Target sequence: MVYDAGQAHIPSNSPRAHFLPASLVAERYSISLMTLWRWLRSDLGFPKPLYIGRNRYWLESDLATWEETRRAGSGLVQKGCHQ

Starting binder sequence: MSEKAKRIVEKTQDRFKSEGLDTNAKVESFTDDNGETRYGAAFWPKDSDSLDNAFFIEFTPDGIIAVDREFAKQNGYEVEYTKDTIELKKLPAQ

Co-folded model of the target and the binder:
């Protein structure tokens, strides 16, 4: 069985990095790394990190979802409002 | 920072060093809702210039109140604490 290495038949995973290290997560919210760790231990429902090897990262999509949940939580019960 | 708080950071670094892990530390303080001072410290390998994968503790001058158990576990250690000292147990290689 021989495959042509030059062909684009193999589906590629997106090269876009969706993982953010702690420093970029802290920067996103204008908080310190210590505050970020306190958020992880709080009842804010902040996304838990993923571990790749021995390193921790956050999926950017999880952060975006959490942000929307917090916005919706402040007014979600009345989402049928036309205003 | 109080002398008791400085000793907690020093003892934590000493405990890592006894496992062969030379660390840098960064300490932050904040005032809690009761007006009391709390501290957080991050520890990372001496030969790294990145804080992205640091081990964290939270403490007061009276003692440690939280440790980063999940990060420690992912790095091969169970961690617990006494009043002013962390305790590390290396997990089996299995």
């Amino acid at each position: 069985m021989v495959y042509d290495a030059g062909q684009a038949h193999i589906p590629s995973n997106s090269p876009r990095a969706h993982f953010l290290p702690a420093s970029l997560v802290a920067e996103r919210y204008s908080i310190s790394l210590m505050t970020l760790w306190r958020w992880l231990r709080s009842d804010l429902g902040f996304p838990k990190p993923l571990y790749i090897g021995r390193n921790r990262y956050w999926l950017e999509s999880d952060l975006a979802t959490w942000e929307e949940t917090r916005r919706a939580g402040s007014g979600l019960v009345q989402k049928g409002c036309h205003q | 920072m109080s002398e008791k708080a400085k000793r907690i950071v020093e003892k934590t670094q000493d405990r890592f060093k006894s496992e062969g892990l030379d660390t840098n530390a960064k300490v932050e303080s904040f005032t809690d809702d009761n007006g009391e001072t709390r501290y957080g410290a991050a520890f990372w390998p001496k030969d790294s210039d990145s804080l992205d994968n640091a081990f964290f503790i939270e403490f007061t001058p009276d003692g440690i109140i939280a440790v980063d158990r999940e990060f420690a576990k992912q790095n091969g250690y169970e961690v617990e604490y006494t009043k002013d000292t962390i305790e590390l147990k290396k997990l089996p290689a299995q």

The target is an AlpA family phage regulatory protein from Mesorhizobium, and the binder is a 94-residue minibinder. The site on the target combines a helical hydrophobic patch (L33, M34, W37), several arginines (R38, R41, R54, R56), strand residues Y51 and N55, loop residue S32, and the stretch from P21 to S23. All structures and binding effects here are computed, not measured.

Each candidate modifies the incumbent, the best design so far, and its substitutions carry forward only if it replaces that design. Residues below are the binder's unless marked as the target's.

## Candidate 1

F56 rests on target L33, M34 and W37, while A54 and A66 hardly reach the target. How does A54V+F56L+A66V change affinity?

Prediction: Probably lowers it. V66 meets target W37 and R41, but L56 loses target L33. Leucine may cover the patch too sparsely, though no substitution is isolated.

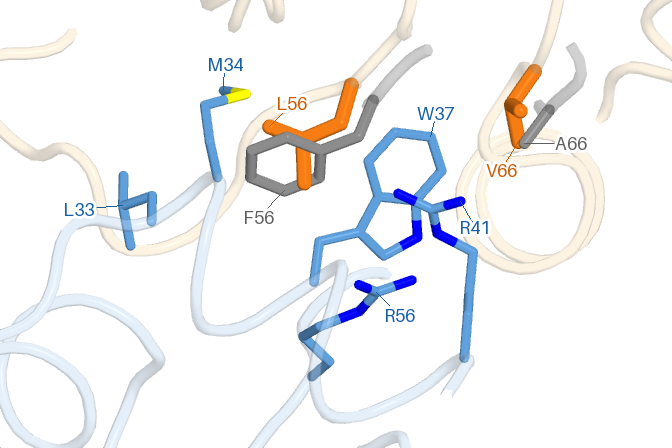
F56L and A66V near target L33, M34, W37 and R41, with old side chains gray, new ones orange and target residues blue. Here and below, any dashes link polar atoms that lie close in one sampled model; the discussion ignores those that don't recur across predictions.

## Candidate 2

D52 hydrogen-bonds to target S23, E58 pairs with target R41, and F71 lies against target R56. Would D52E+E58W+F71G bind more strongly or more weakly?

Prediction: Far more weakly, it seems. No reliable pose emerges, perhaps because three separate contacts are disturbed together.

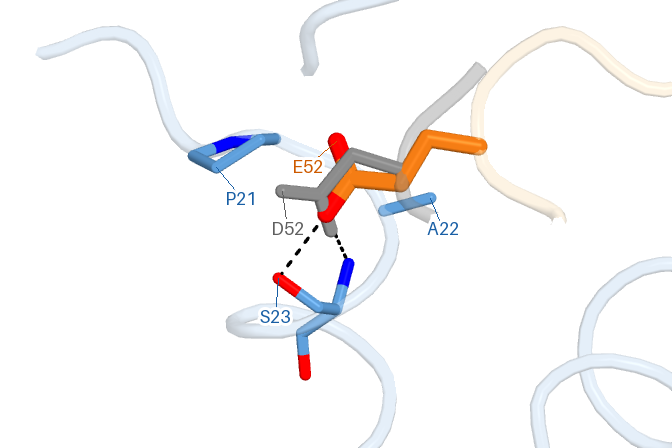
D52E beside target P21, A22 and S23.

## Candidate 3

E28, on the first strand, hydrogen-bonds to target S32. Does E28V bind more tightly than the incumbent?

Prediction: No; binding is expected to be much weaker. The binder cannot be placed confidently. A short, branched, nonpolar side chain may suit this spot poorly.

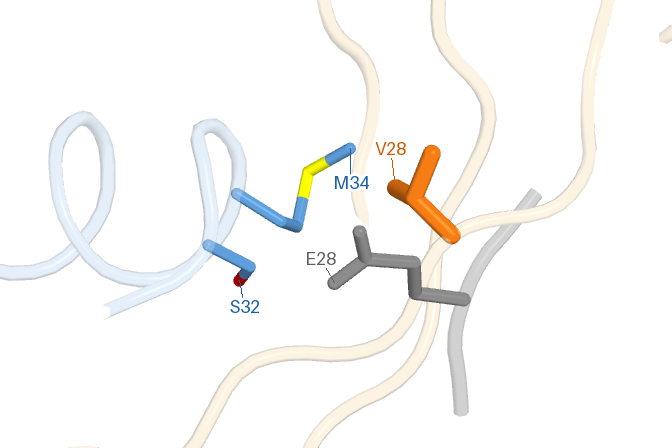
E28V laid onto the earlier pose, with target S32 and M34.

## Candidate 4

A41 grazes target M34, E70 contacts target Y51, and N75 hydrogen-bonds to the backbone of target R54. What does A41F+E70D+N75D do to affinity?

Prediction: Probably lowers it sharply. D75 trades the backbone bond for a salt bridge with target R54, and N53 loses its hydrogen bond to target N55. The new charge pair apparently cannot offset the combined changes.

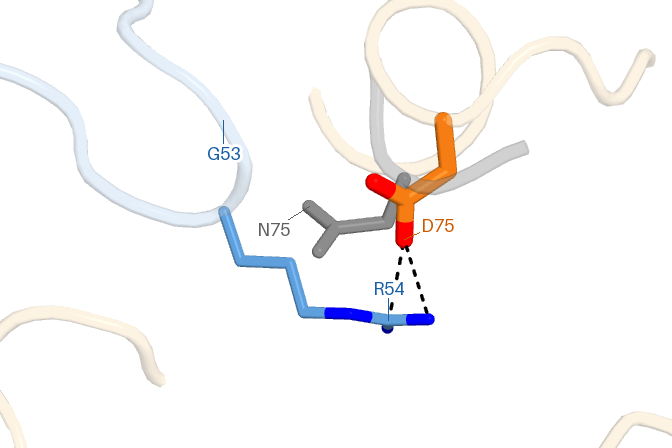
N75D beside target G53 and R54.

## Candidate 5

F71, on the second helix, leans on target R56. Would F71H make a stronger or weaker binder?

Prediction: Much weaker, it seems. No dependable pose is found. The smaller, more polar ring may pack less well along the arginine.

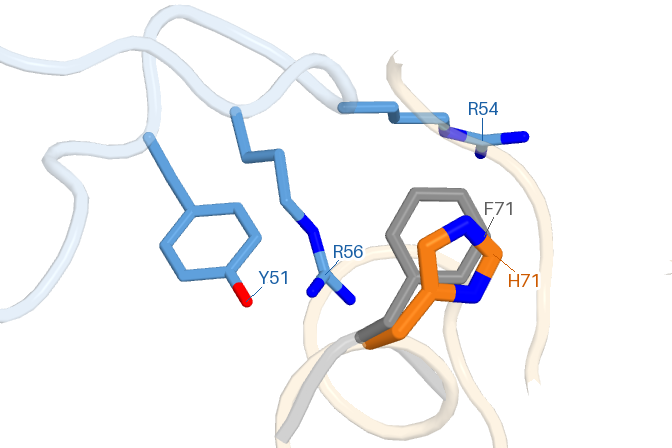
F71H laid onto the earlier pose, with target Y51, R54 and R56.

## Candidate 6

A42, on the second strand, just reaches target M34. Does A42V tighten binding?

Prediction: No; modelled binding is weaker. Valine adds no packing, while N53 and N75 lose hydrogen bonds to target N55 and R54, respectively. The extra bulk may shift the binder's seating.

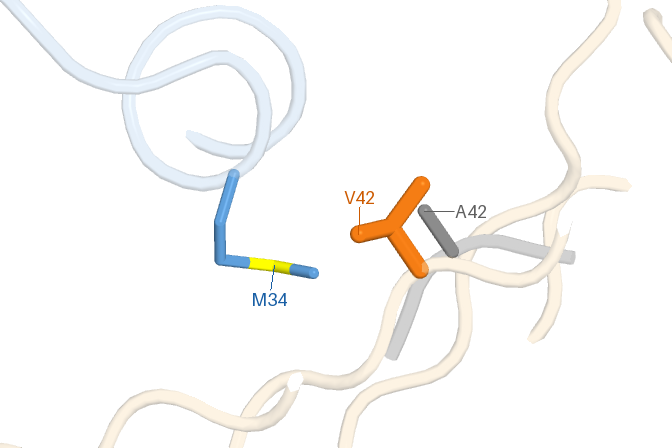
A42V beside target M34.

## Candidate 7

E28, E58 and F71 contact target S32, R41 and R56, respectively. How does E28D+E58D+F71W affect affinity?

Prediction: Probably reduces it. D58 forms salt bridges with target R38 and R41, but D28 gives up target S32, W71 makes only glancing contact, and binder R38 approaches target R38. Lost contacts and repulsion may outweigh the gain.

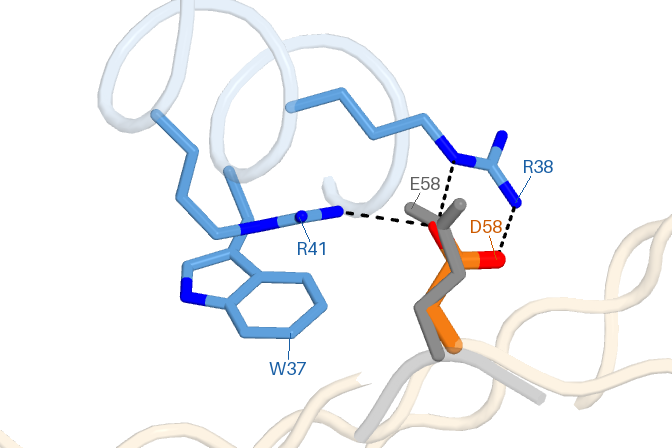
E58D among target W37, R38 and R41.

## Candidate 8

Q74, on the second helix, sits against target Y51. Would Q74H strengthen or weaken binding?

Prediction: Strengthen it, it seems, and this candidate becomes the incumbent. H74 keeps the contact, and the F71 backbone gains a hydrogen bond to target Y51. The histidine ring may seat the helix better against the tyrosine.

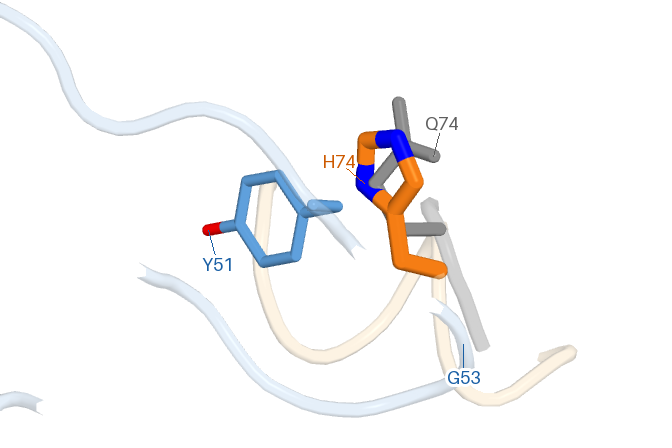
Q74H beside target Y51 and G53.

## Candidate 9

A5 has no lasting target contact, N53 touches target N55, and H74 touches target Y51. Does A5V+N53D+H74E bind more tightly than the incumbent?

Prediction: No; computed binding is weaker. D53 only brushes target N55. E74 still meets target Y51, but the F71 backbone bond disappears, consistent with histidine supporting it.

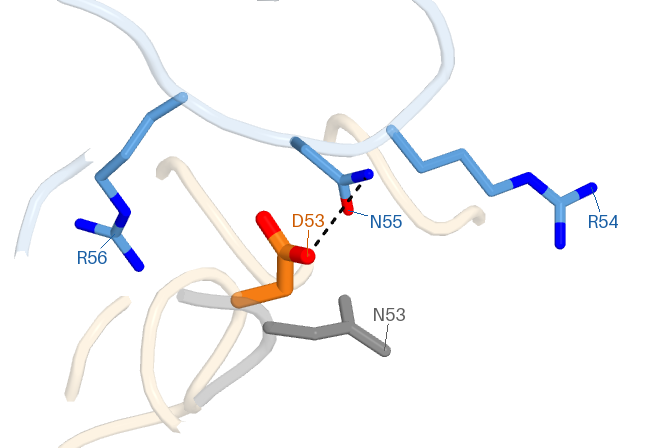
N53D near target R54, N55 and R56.

## Candidate 10

The incumbent retains the hydrogen bond from E28 to target S32. How does E28I change affinity?

Prediction: Probably lowers it greatly. The binder adopts a different pose, with I28 against target A17 and F19. As with valine, a branched hydrophobe here appears to undermine the original arrangement.

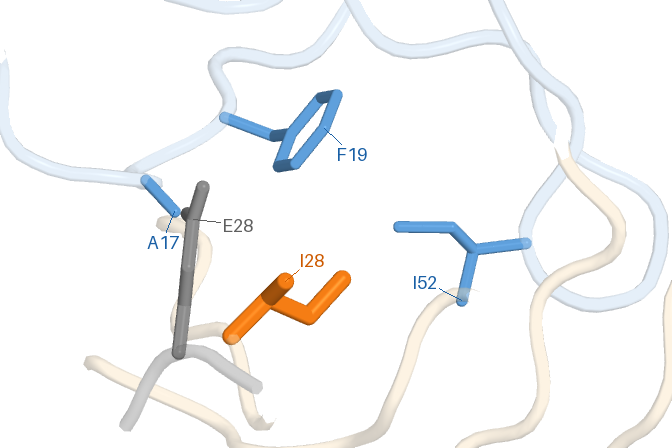
E28I near target A17, F19 and I52, with the old binder laid onto the new pose.

## Candidate 11

F71 packs against target R56, and its backbone bonds to target Y51. Would F71E be a stronger or weaker binder?

Prediction: Weaker, it seems. E71 keeps both partners and adds a salt bridge to target R56, but N75 loses its bond to target R54. Phenylalanine's nonpolar ring may position this helix better than a charge does.

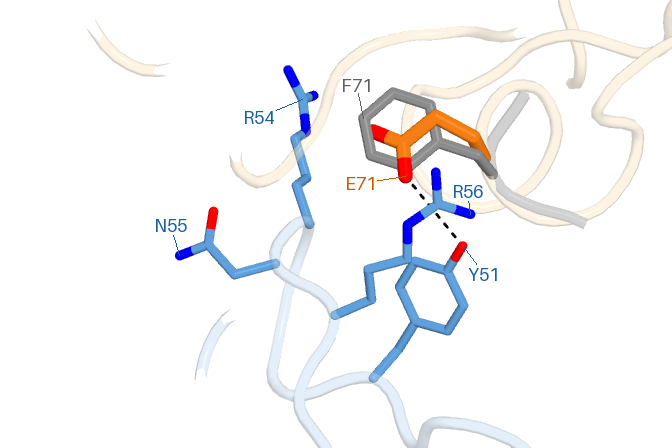
F71E among target Y51, R54, N55 and R56.

## Candidate 12

E58, on the third strand, forms a salt bridge with target R41. Does E58V bind more tightly?

Prediction: No; expected binding is far weaker. V58 packs against target W37, to which D68 gains a hydrogen bond, but neither seems to replace the lost charge pair.

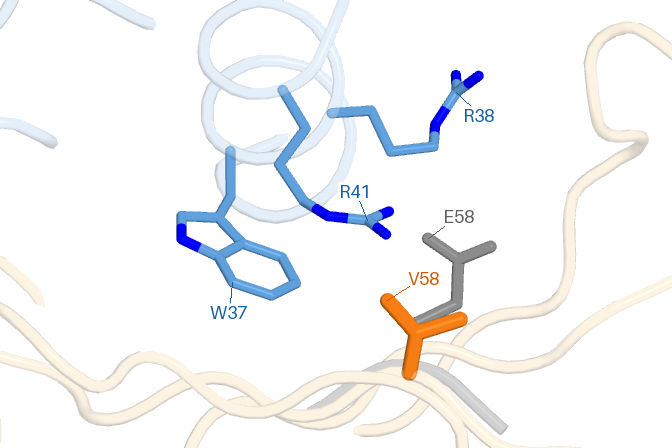
E58V near target W37, R38 and R41.

## Candidate 13

E28, D52 and N75 hydrogen-bond to target S32, S23 and R54, respectively. What does E28R+D52Y+N75F do to affinity?

Prediction: Probably cuts it severely. The model yields no trustworthy pose. Replacing three polar contacts with bulkier groups, one positive near an arginine-rich site, is a plausible cause.

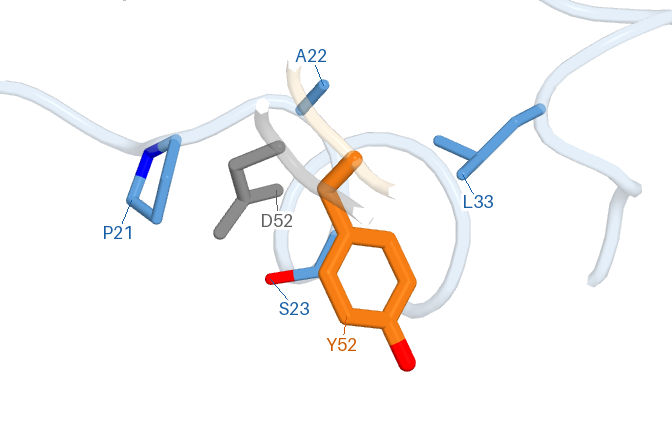
D52Y near target P21, A22, S23 and L33.

## Candidate 14

F30, on the first strand, lies against target R38, while A42 and K83 make no consistent contact. Would F30W+A42Q+K83G bind more strongly or more weakly?

Prediction: More strongly, it seems, so all three join H74 in the incumbent. W30 spans target M34 and R38, E28 also reaches target M34, and Q42 skims target L33 and M34. G83 stays clear, and an A54 backbone bond to target R56 is lost. The larger ring plausibly helps, but its contribution is not isolated.

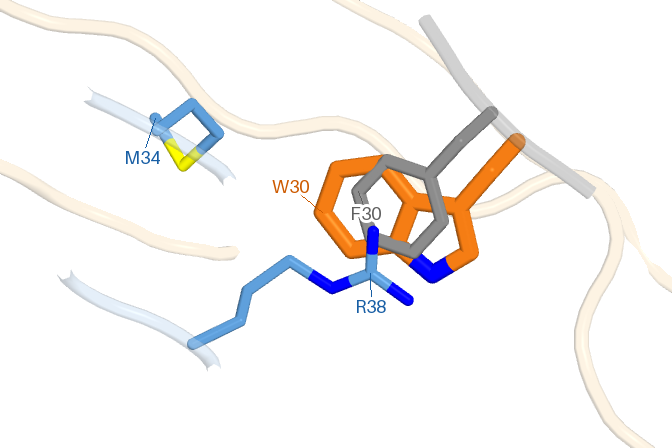
F30W beside target M34 and R38.

## Candidate 15

N75 rests on target R54 and hydrogen-bonds to its backbone. Does N75Y bind more tightly than the incumbent?

Prediction: No; modelled binding weakens. Y75 keeps the packing without the bond, and F71 loses its backbone bond to target Y51. A compact amide probably fits this loop better.

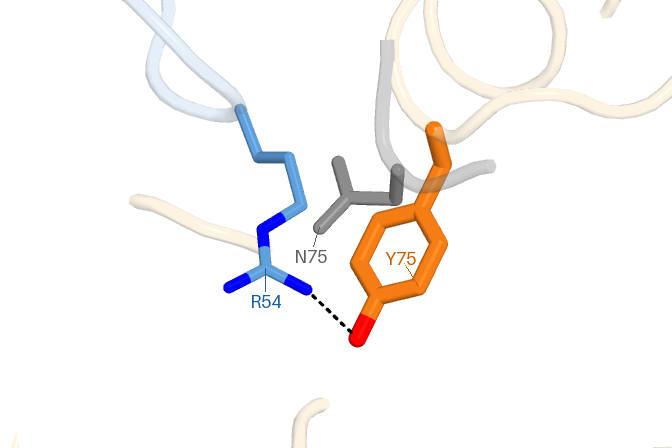
N75Y beside target R54.

## Candidate 16

A41 grazes target M34, F56 covers the hydrophobic patch, and F71 contacts target Y51 and R56. How does A41S+F56R+F71Y change affinity?

Prediction: Probably lowers it, despite some gains nearby. S41 and Y71 preserve their contacts, but binder R56 loses target L33 and sits near the like charge of target R56, making it the likeliest culprit.

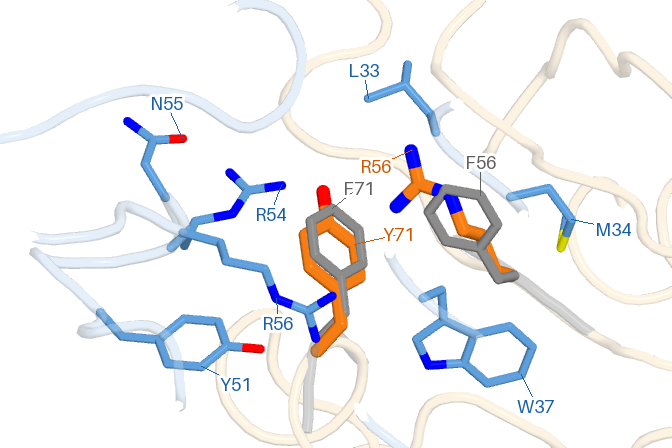
F56R and F71Y with target L33, M34, W37, Y51 and R56.

## Candidate 17

E28 now hydrogen-bonds to target S32 and rests on target M34. Would E28Q strengthen or weaken binding?

Prediction: Neither; it seems equivalent, and the incumbent keeps E28. Q28 only brushes both residues, suggesting that a long polar side chain matters more than the charge or that particular bond.

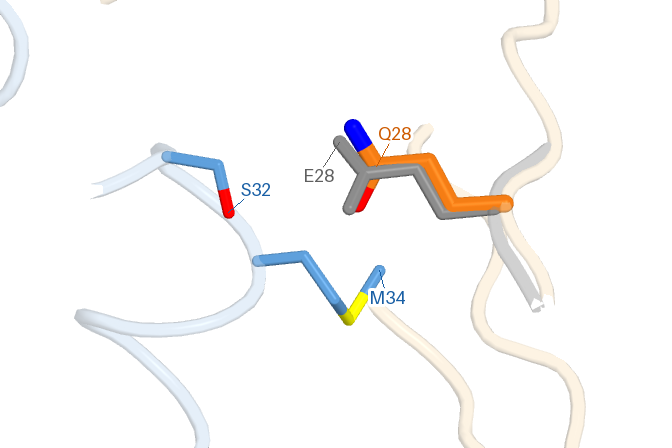
E28Q near target S32 and M34, with the old binder laid onto the new pose.

## Candidate 18

E28 contacts target S32 and M34, L51 packs against target L33, and A66 skims target W37 and R41. Does E28M+L51A+A66R tighten binding?

Prediction: No; computed binding is much weaker. M28 packs without a hydrogen bond, A51 nearly loses target L33, and R66 presses against target R41. F71 and N75 also lose hydrogen bonds. Repulsion and reduced packing may both contribute.

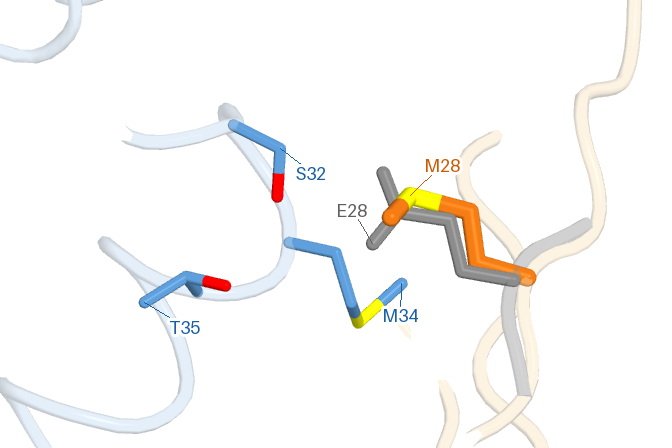
E28M near target S32, M34 and T35.

## Candidate 19

Q42 lightly touches target L33 and M34. How does Q42W affect affinity?

Prediction: Probably lowers it steeply. W42 packs against both, but F56 loses target L33 and E28 loses its bond to target S32. The bulky ring seems to displace existing contacts.

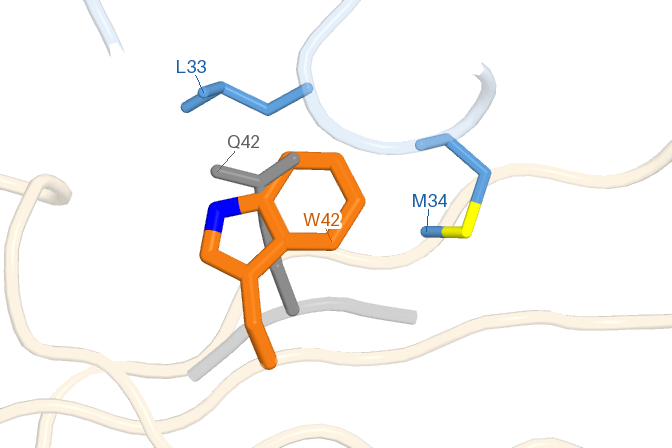
Q42W beside target L33 and M34.

## The resulting design

The best design is candidate 14, carrying F30W+A42Q+Q74H+K83G relative to the start. It is predicted to bind far better than the starting binder, with a confidently modelled interface.

Final sequence: MSEKAKRIVEKTQDRFKSEGLDTNAKVESWTDDNGETRYGAQFWPKDSDSLDNAFFIEFTPDGIIAVDREFAKHNGYEVEYTGDTIELKKLPAQ

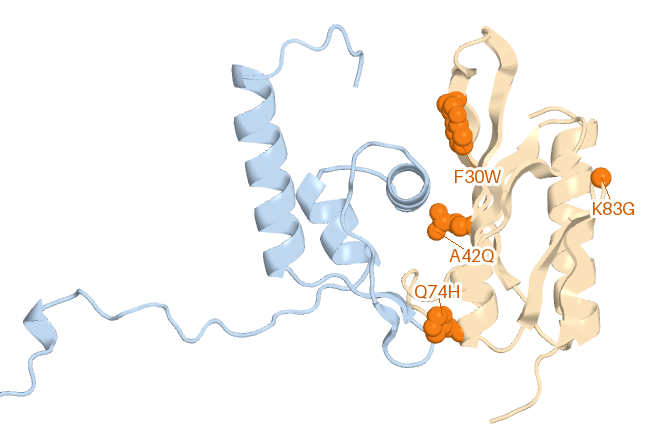
The final complex, with the target pale blue, the binder pale orange and side chains that differ from the start as orange spheres.

## What does this target want from a binder?

The predictions favor hydrophobic cover for target L33, M34 and W37, supplied by L51, F56 and W30, flanked by acids: E58 for target R41 and D68 for target R56. D52 holds target P21 to S23, though it is never varied alone. On the second helix, they favor phenylalanine at 71 against target R56, histidine at 74 against target Y51, and asparagine at 75 for the backbone of target R54. Position 28 prefers a long polar side chain, glutamate or glutamine.

They disfavor valine or isoleucine at 28, valine or tryptophan at 42, and loss of the acid at 58. Arginine at 56 or 66 also looks unfavorable, though only tested in combinations. A new salt bridge or extra packing is generally not predicted to pay when it unsettles established contacts.